Side-chain substitutions in a minibinder against an NTF2-family protein

The site on this nuclear transport factor 2 (NTF2) family protein from Alteromonadales mixes aromatic and aliphatic side chains with hydroxyls, amides and carboxylates. A binder has to cover the nonpolar surface without leaving the neighboring polar groups stripped of water and unpaired.

Target sequence: MLNRFRSVLFVLCLWPLAFVQAADNSNHEQRVHDYIAAFNARDVDAMMSMVTDDVQWLTVSGTTVVTETNSKAQLRQGMASYFNSCTTCKSSLEHVFSTEGRVSALEVARYETANGPQAQRSVSVYEFSGNLIKRVYYFAAEQ

Starting binder sequence: GRRRYFFFLLFRFVMRLNRLLDGDGGFEFDNEYLKVYFDKDNLIVVEVKEKLFEELDDDEIEDLFDFVLEQAEEYKRRR

The predicted pose of the binder on its target:
């Protein structure tokens, strides 16, 4: 005779797709826009609320990648010092696109000098852990 | 004008100075191009002087920043 198990209903644990919201590319793009907006507002607290405790800021030049900061505390202090050092610096994003865990952008920095306004363009890549920025690659600016 | 990379150089320089000095407020540097000091909140300030933009290209600015980093490293070694 067949042994009848109490149904463990195995049908359908459709976890709502909401549980995959961390893979939402438009959300990560908005996070980067918000981060740049906080930078332009010189709001260090807002910026630090958008990054992980172990956030890394890296520079890329040729084949060399250097970890310039590797904690929220280091980034906070460096950013605060930077705002005291460049009082006119602003950034904007051009050509933003995203993949599952990254947002890539062409960042345009603008600043004032004695010779007038200047601009430079650098590629940046933002990596995420959930909705927080975990790592930023900042490429050497183009001539 | 032509694109320059001073923003990148300054940002990287400030980040490196902060990591290297780690709040040691005794370091300072002052010449005709820039001044480095700690403010009242013990934050590094890099004060860029007009002569830097008038006389130095980006490669020379990078060399100056590297020189100041070497001075800061020597300062830390003596501490």
């Amino acid at each position: 005779m067949l042994n009848r198990f109490r149904s463990v209903l195995f049908v359908l644990c459709l976890w709502p797709l909401a549980f995959v919201q961390a893979a939402d590319n438009s959300n990560h793009e908005q996070r980067v826009h918000d981060y740049i907006a906080a930078f332009n507002a010189r709001d260090v607290d807002a910026m630090m609320s958008m990054v992980t405790d172990d956030v890394q800021w890296l520079t890329v030049s040729g084949t060399t990648v250097v970890t310039e900061t590797n904690s929220k505390a280091q980034l906070r202090q460096g950013m605060a010092s930077y705002f005291n050092s460049c009082t006119t610096c602003k950034s904007s994003l051009e050509h933003v696109f995203s993949t599952e865990g990254r947002v890539s952008a062409l960042e345009v920095a603008r600043y004032e000098t004695a010779n007038g306004p200047q601009a430079q363009r650098s590629v940046s890549v933002y990596e995420f852990s959930g909705n927080l920025i975990k790592r930023v690659y900042y490429f050497a600016a183009e001539q | 004008g032509r694109r320059r990379y001073f923003f990148f150089l300054l940002f990287r320089f400030v980040m490196r100075l902060n990591r290297l000095l780690d709040g040691d407020g005794g370091f300072e540097f002052d010449n005709e191009y820039l001044k480095v000091y700690f403010d009242k909140d013990n934050l590094i300030v890099v004060e860029v002087k007009e002569k830097l933009f008038e006389e130095l290209d980006d490669d020379e600015i990078e060399d100056l920043f590297d020189f100041v980093l070497e001075q800061a490293e020597e300062y830390k070694r003596r501490r």

The 79-residue minibinder met the target mainly through its first helix and second strand. Each trial altered the incumbent, the best design up to that point, and was compared with it. All structures and binding outcomes were computed, and none was tested by experiment.

Trial 1. R was changed to E at position 4, in the binder's N-terminal loop, where arginine only grazed target Q120. Predicted affinity was essentially unchanged, and the incumbent stood. Glutamate made the same marginal contact, suggesting that charge mattered little here.

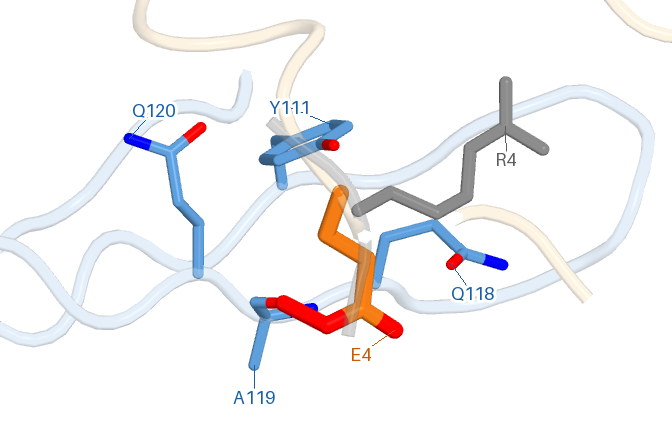
R to E at position 4 near target Y111, Q118, A119 and Q120, with the old side chain in gray, the new one in orange and target residues in blue. Only one of the repeated predictions is pictured each time, with dashes for its possible hydrogen bonds; the text follows the consensus of the predictions, so the two can differ.

Trial 2. The substitution was N to A at position 42, a second-strand residue with no persistent contact with the target. The variant scored level with the incumbent and was set aside. Alanine was likewise out of contact, so removing the amide presumably cost the interface nothing.

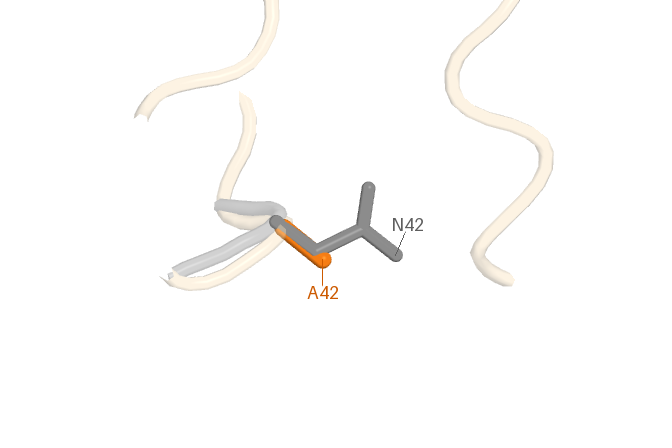
N to A at position 42, with no target residue near enough to be drawn.

Trial 3. F was changed to Y at position 53, in the second helix, where the ring lay against target T113. No appreciable effect on binding was predicted, and phenylalanine stayed. Tyrosine kept the contact, but its hydroxyl found no evident partner.

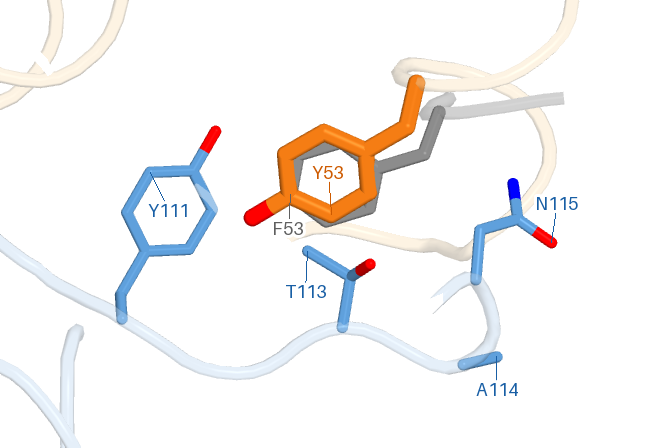
F to Y at position 53, with target Y111, T113, A114 and N115.

Trial 4. Three substitutions were combined: Y to R at position 5, L to Q at position 10 and R to E at position 16. The loop tyrosine had touched target A141, while in the first helix the leucine met target Y82 and the arginine formed a salt bridge with target E68. The variant scored far below the incumbent and was dropped. No reliable binding arrangement emerged. Facing E68 with another carboxylate and making a nonpolar contact polar were both plausible causes, but could not be separated.

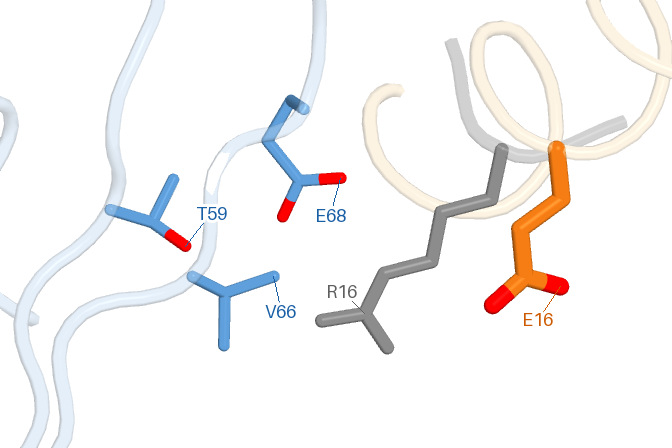
R to E at position 16, with target T59, V66 and E68.

Trial 5. This trial joined F to L at position 7, L to Q at position 43 and F to K at position 53. The first-helix phenylalanine had reached target F39, Y82, C89, A109, Y111, Q120 and Y138; the strand leucine touched target A80, and the other phenylalanine target T113. Predicted affinity decreased sharply, leaving the incumbent in place. The complex could not be modeled with confidence, so no new contacts were available to explain the loss or assign it to one substitution.

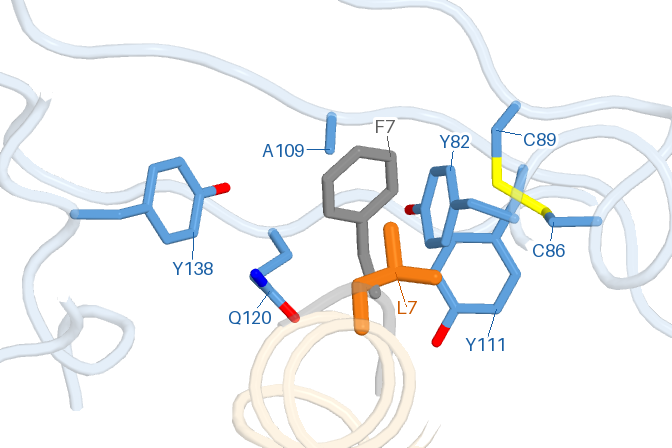
F to L at position 7, with target residues including Y82, C89, A109, Y111 and Y138.

Trial 6. Y was changed to W at position 5, where the loop tyrosine rested against target A141. The two designs were comparable predicted binders, and tyrosine was retained. The larger indole still met only A141, apparently finding no further surface to bury.

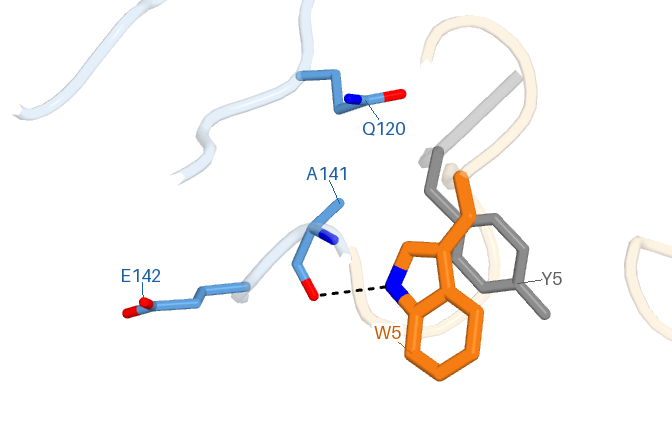
Y to W at position 5, with target Q120, A141 and E142.

Trial 7. The substitution was L to I at position 43, in the second strand, where leucine contacted target A80. Predicted affinity increased, and the variant became the incumbent. Isoleucine reached both A80 and S81 of the target helix, and binder V14 gained target G78, although binder N18 and R19 each lost a contact. Beta-branched side chains suit strands, so isoleucine may have steadied this segment while fitting the helix more closely.

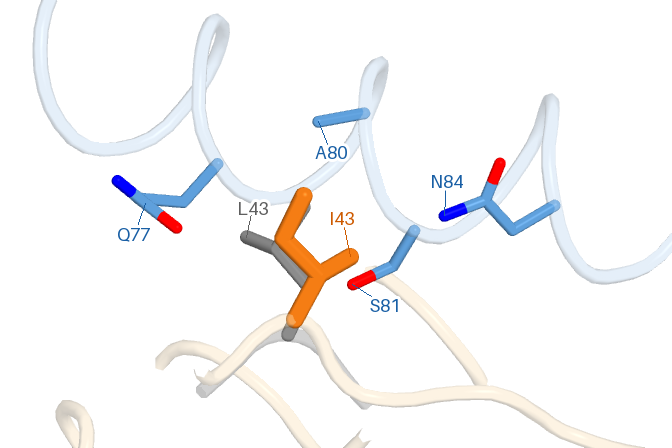
L to I at position 43, with target Q77, A80, S81 and N84.

Trial 8. F was changed to P at position 7, near the start of the first helix. The ring had filled a largely aromatic pocket in the target, and the residue's backbone hydrogen-bonded to target Q120. The variant was a better predicted binder and replaced the incumbent. Proline kept only target A109, Y111 and Q120 and lost the hydrogen bond, while binder Y5, L10 and F53 gained target Q120, S85 and Y111, respectively. The shorter reach alone did not explain the gain. Proline is well accommodated in a helix's first turn, and may have fixed the backbone and let its neighbors settle closer.

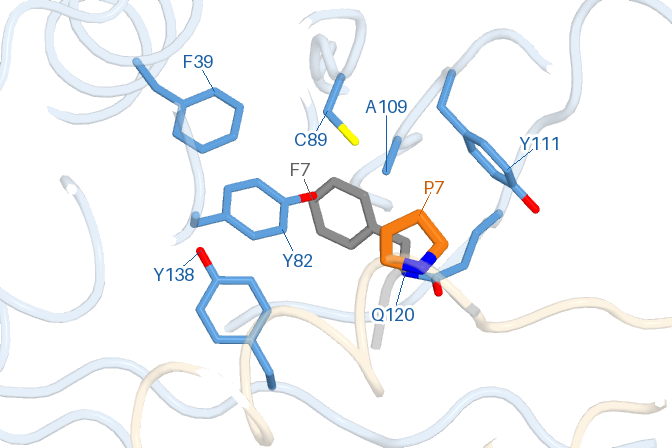
F to P at position 7, with target F39, Y82, C89, A109, Y111, Q120 and Y138.

Trial 9. The substitutions were L to I at position 10, R to K at position 12 and V to E at position 45. The leucine had touched target Y82 and S85, the first-helix arginine target T59 and E68, and the strand valine target N84. Together they were predicted to impair binding and were not kept. Isoleucine and glutamate preserved the old contacts, but lysine no longer reached E68. That loss may have contributed, as may the glutamate's weaker preference for a strand.

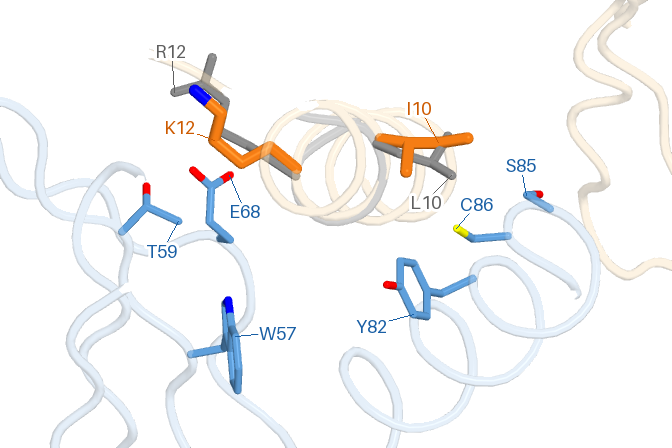
L to I at position 10 and R to K at position 12, with target W57, T59, E68, Y82, S85 and C86.

Trial 10. R to E at position 4 was combined with Y to K at position 5 and D to N at position 39. The arginine had no lasting target contact, the tyrosine lay against target Q120 and A141, and the first-strand aspartate hydrogen-bonded to target N84. This variant scored above the incumbent, and all three substitutions were carried forward. The new side chains only brushed the target. Elsewhere, the backbone of binder R3 gained a hydrogen bond to target Y111, binder F8 gained target F139, and binder M15 exchanged target G78 for E68. The benefit may therefore have been indirect, and no single substitution could be credited.

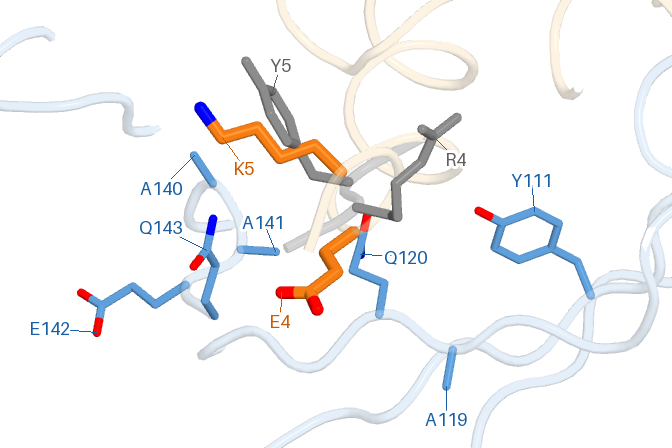
R to E at position 4 and Y to K at position 5, with target residues including Y111, Q120, A141 and E142.

Trial 11. This trial combined R to E at position 12, I to L at position 43 and E to P at position 54. The arginine had contacted target T59 and E68, the isoleucine target A80, S81 and N84, and the second-helix glutamate, marginally, target N115. The result was a much poorer predicted binder and was discarded. The new glutamate hydrogen-bonded to T59 but sat near the like charge of E68, leucine retained only A80, and proline still just skimmed N115. Repulsion, reversal of the gain from trial 7 and a proline-distorted helix could each have contributed.

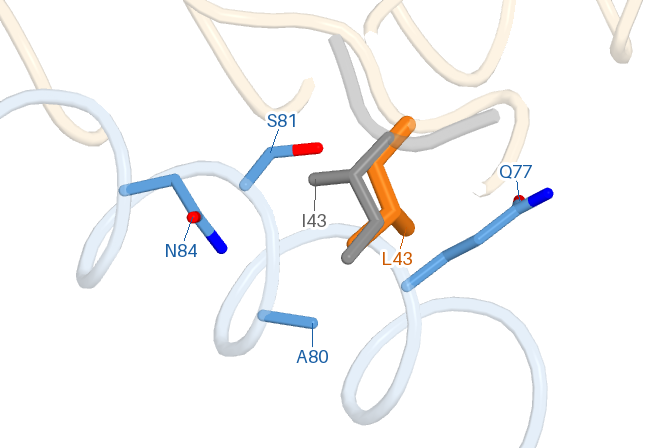
I to L at position 43, with target Q77, A80, S81 and N84.

Trial 12. F was changed to K at position 8, where the first-helix ring lay among target T59, Y138, F139 and A140 and the backbone hydrogen-bonded to target Q120. Predicted affinity decreased, so phenylalanine remained. Lysine touched T59 and Y138 and hydrogen-bonded to the backbone of Y138 and F139, but lost A140 and the bond to Q120. The new bonds probably could not repay the loss of the ring and the cost of partly burying a charge.

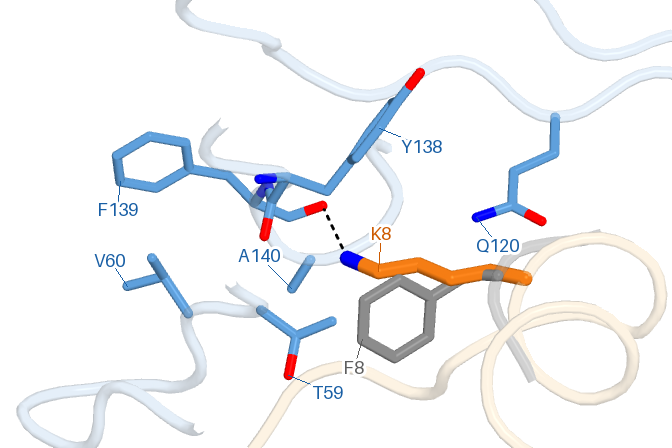
F to K at position 8, with target T59, V60, Q120, Y138, F139 and A140.

Trial 13. The substitution was P to R at position 7, where proline sat against target A109, Y111 and Q120. It was predicted to impair binding, and proline was kept. Arginine hydrogen-bonded to target Y82 and S91 and restored the backbone bond to Q120, while binder L10 lost target S85. As with phenylalanine, deeper reach did not match proline, possibly because backbone rigidity mattered more. Desolvating the guanidinium may have added a penalty.

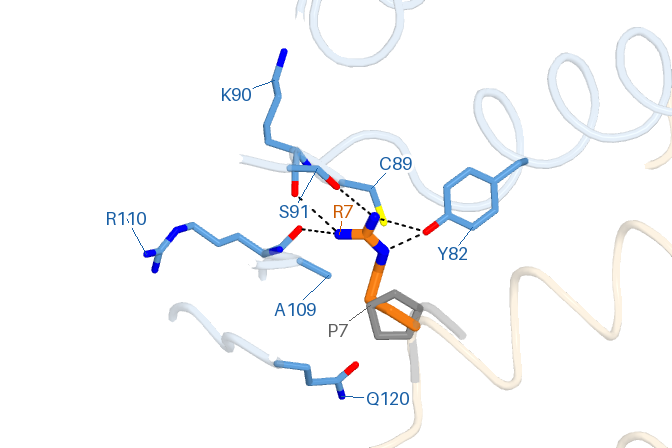
P to R at position 7, with target residues including Y82, C89, S91, A109 and Q120.

Trial 14. The substitutions were R to Q at position 3, E to K at position 4 and E to D at position 50. The arginine's backbone had bonded to target Y111, the loop glutamate grazed target residues including Q120 and Q143, and the second-helix glutamate touched target A114. The variant scored on a par with the incumbent and was not adopted. Glutamine kept the backbone bond, lysine remained peripheral and aspartate still met A114, suggesting little dependence on these particular side chains.

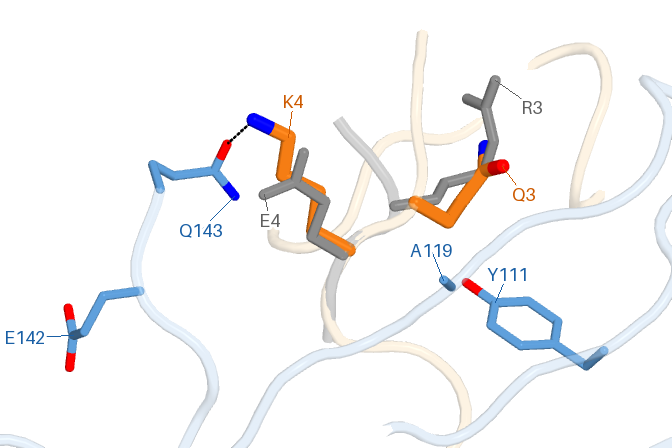
R to Q at position 3 and E to K at position 4, with target Y111, A119, E142 and Q143.

Trial 15. F was changed to Y at position 11, where the first-helix ring nestled among target W57, M79 and Y82. Predicted affinity held steady, and the incumbent was retained. Tyrosine kept all three partners, with small rearrangements among neighboring residues. The pocket appeared to accept the hydroxyl without rewarding it.

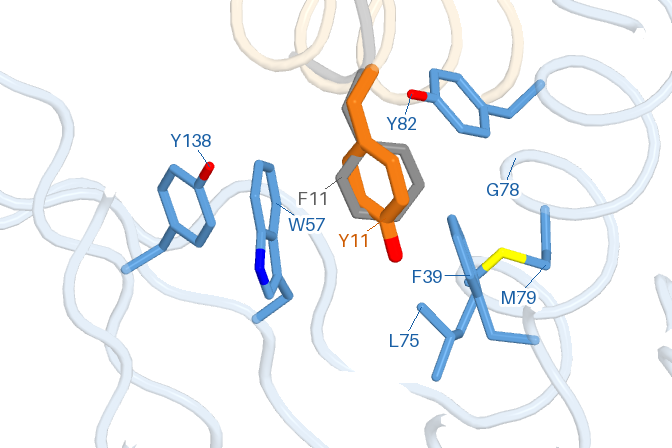
F to Y at position 11, with target residues including W57, M79, Y82 and Y138.

Trial 16. The substitution was R to N at position 16, the first-helix residue that formed a salt bridge with target E68. Predicted affinity decreased steeply, and arginine stayed. No dependable model of the complex was obtained. Asparagine is short, neutral and a weak helix former, so loss of the ion pair was a likely cause, in keeping with trial 4.

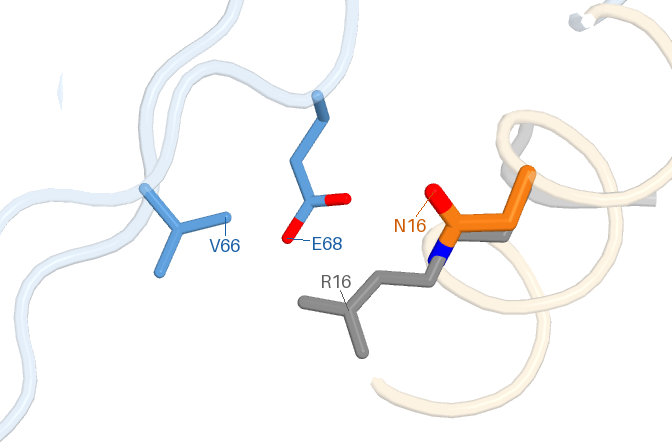
R to N at position 16, with target V66 and E68.

Trial 17. M was changed to Y at position 15, where the first-helix methionine contacted target W57, E68 and T69. The variant was a poorer predicted binder and was not pursued. Tyrosine kept T69, reached target L75 and G78, and hydrogen-bonded to the backbone of target L75 and M79, but lost W57 and E68. Binder R3, F8 and R12 also lost contacts, suggesting that the rigid ring displaced a helix that flexible methionine had accommodated.

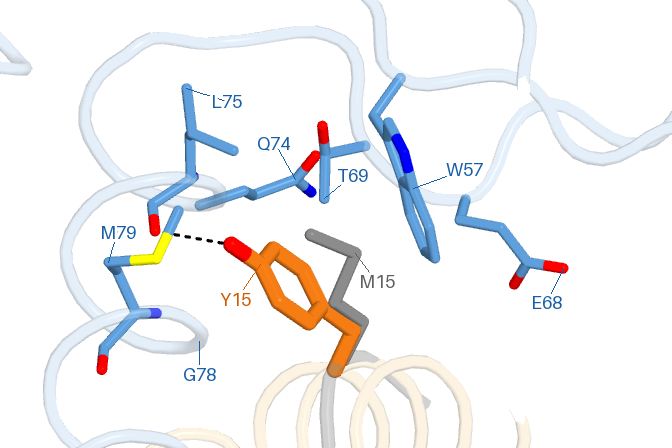
M to Y at position 15, with target residues including W57, T69, L75, G78 and M79.

Trial 18. L to I at position 10 was tried alone, replacing the residue that lay against target Y82 and S85. The variant scored about even with the incumbent, which kept its place. Isoleucine held both contacts and added target C86, with gains and losses elsewhere. Either aliphatic residue seemed adequate, which pointed toward positions 12 or 45 for the decrease in trial 9.

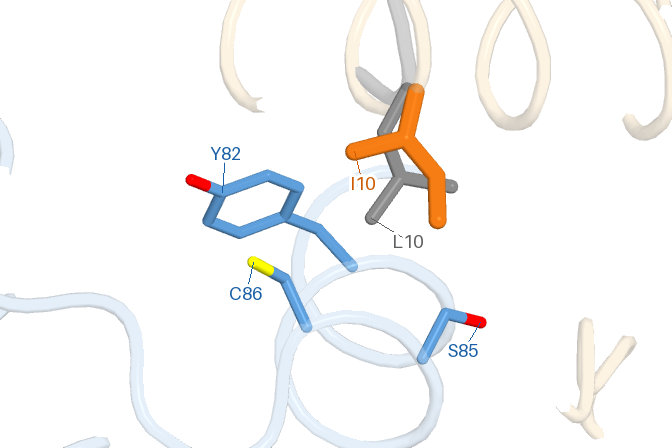
L to I at position 10, with target Y82, S85 and C86.

Trial 19. The substitutions were E to R at position 4, K to F at position 5 and F to D at position 53. Both loop residues had made only glancing target contacts, and the phenylalanine lay against target Y111 and T113. The set was predicted to leave binding much as it was and was not kept. Arginine met target Q143 and the new phenylalanine target A141. Aspartate lost Y111 but touched target T113 and A114, and the residue hydrogen-bonded to A114 and N115. Polar contacts may have replaced the ring's contribution, although compensation from the loop could not be excluded.

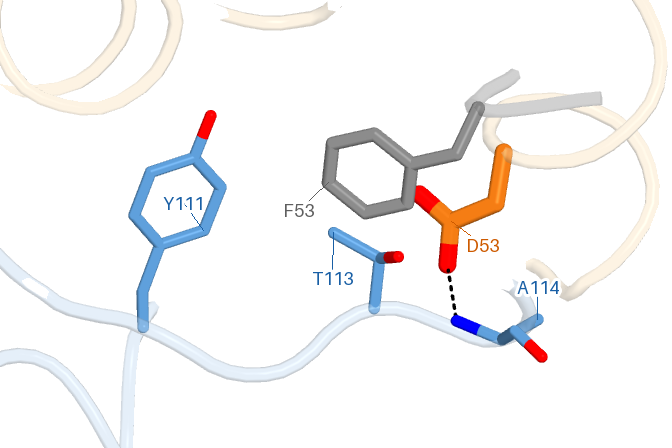
F to D at position 53, with target Y111, T113 and A114.

The best design overall came from trial 10. It carried R to E at position 4, Y to K at position 5, F to P at position 7, D to N at position 39 and L to I at position 43. Its interface was modeled confidently, and its predicted affinity was far above that of the starting design.

Final binder sequence: GRREKFPFLLFRFVMRLNRLLDGDGGFEFDNEYLKVYFNKDNIIVVEVKEKLFEELDDDEIEDLFDFVLEQAEEYKRRR

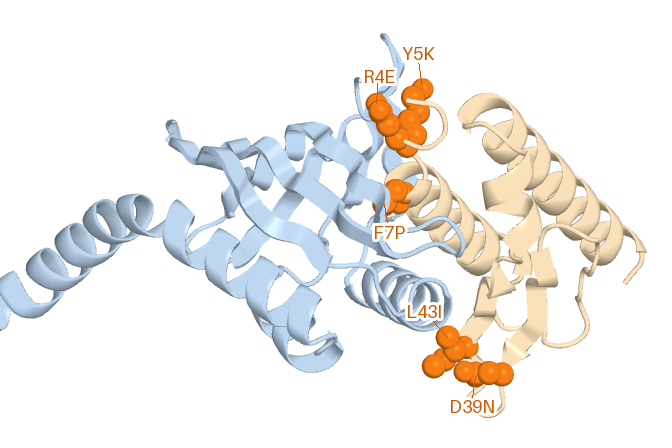
The final complex, with the target in pale blue, the binder in pale orange and side chains differing from the start as orange spheres.

For this target, the predictions favored a first helix with a nonpolar face: proline at position 7 against target A109 and Y111, phenylalanine at 8 beside target Y138 and F139, leucine or isoleucine at 10 against target Y82, phenylalanine or tyrosine at 11 by target W57 and M79, and methionine at 15. They also favored arginine near target E68, clearly at position 16 and tentatively at 12. In the second strand, isoleucine was preferred at 43, beside backbone hydrogen bonds from binder I44 and V46 to target S81 and S85. Positions 3 to 5, 42, 50 and 53 appeared more permissive. The models argued against a positive charge at 7 or 8, a bulky ring at 15, and loss or reversal of the charge facing E68, and added hydrogen bonds did not offset the apparent misfit at 7, 8 or 15.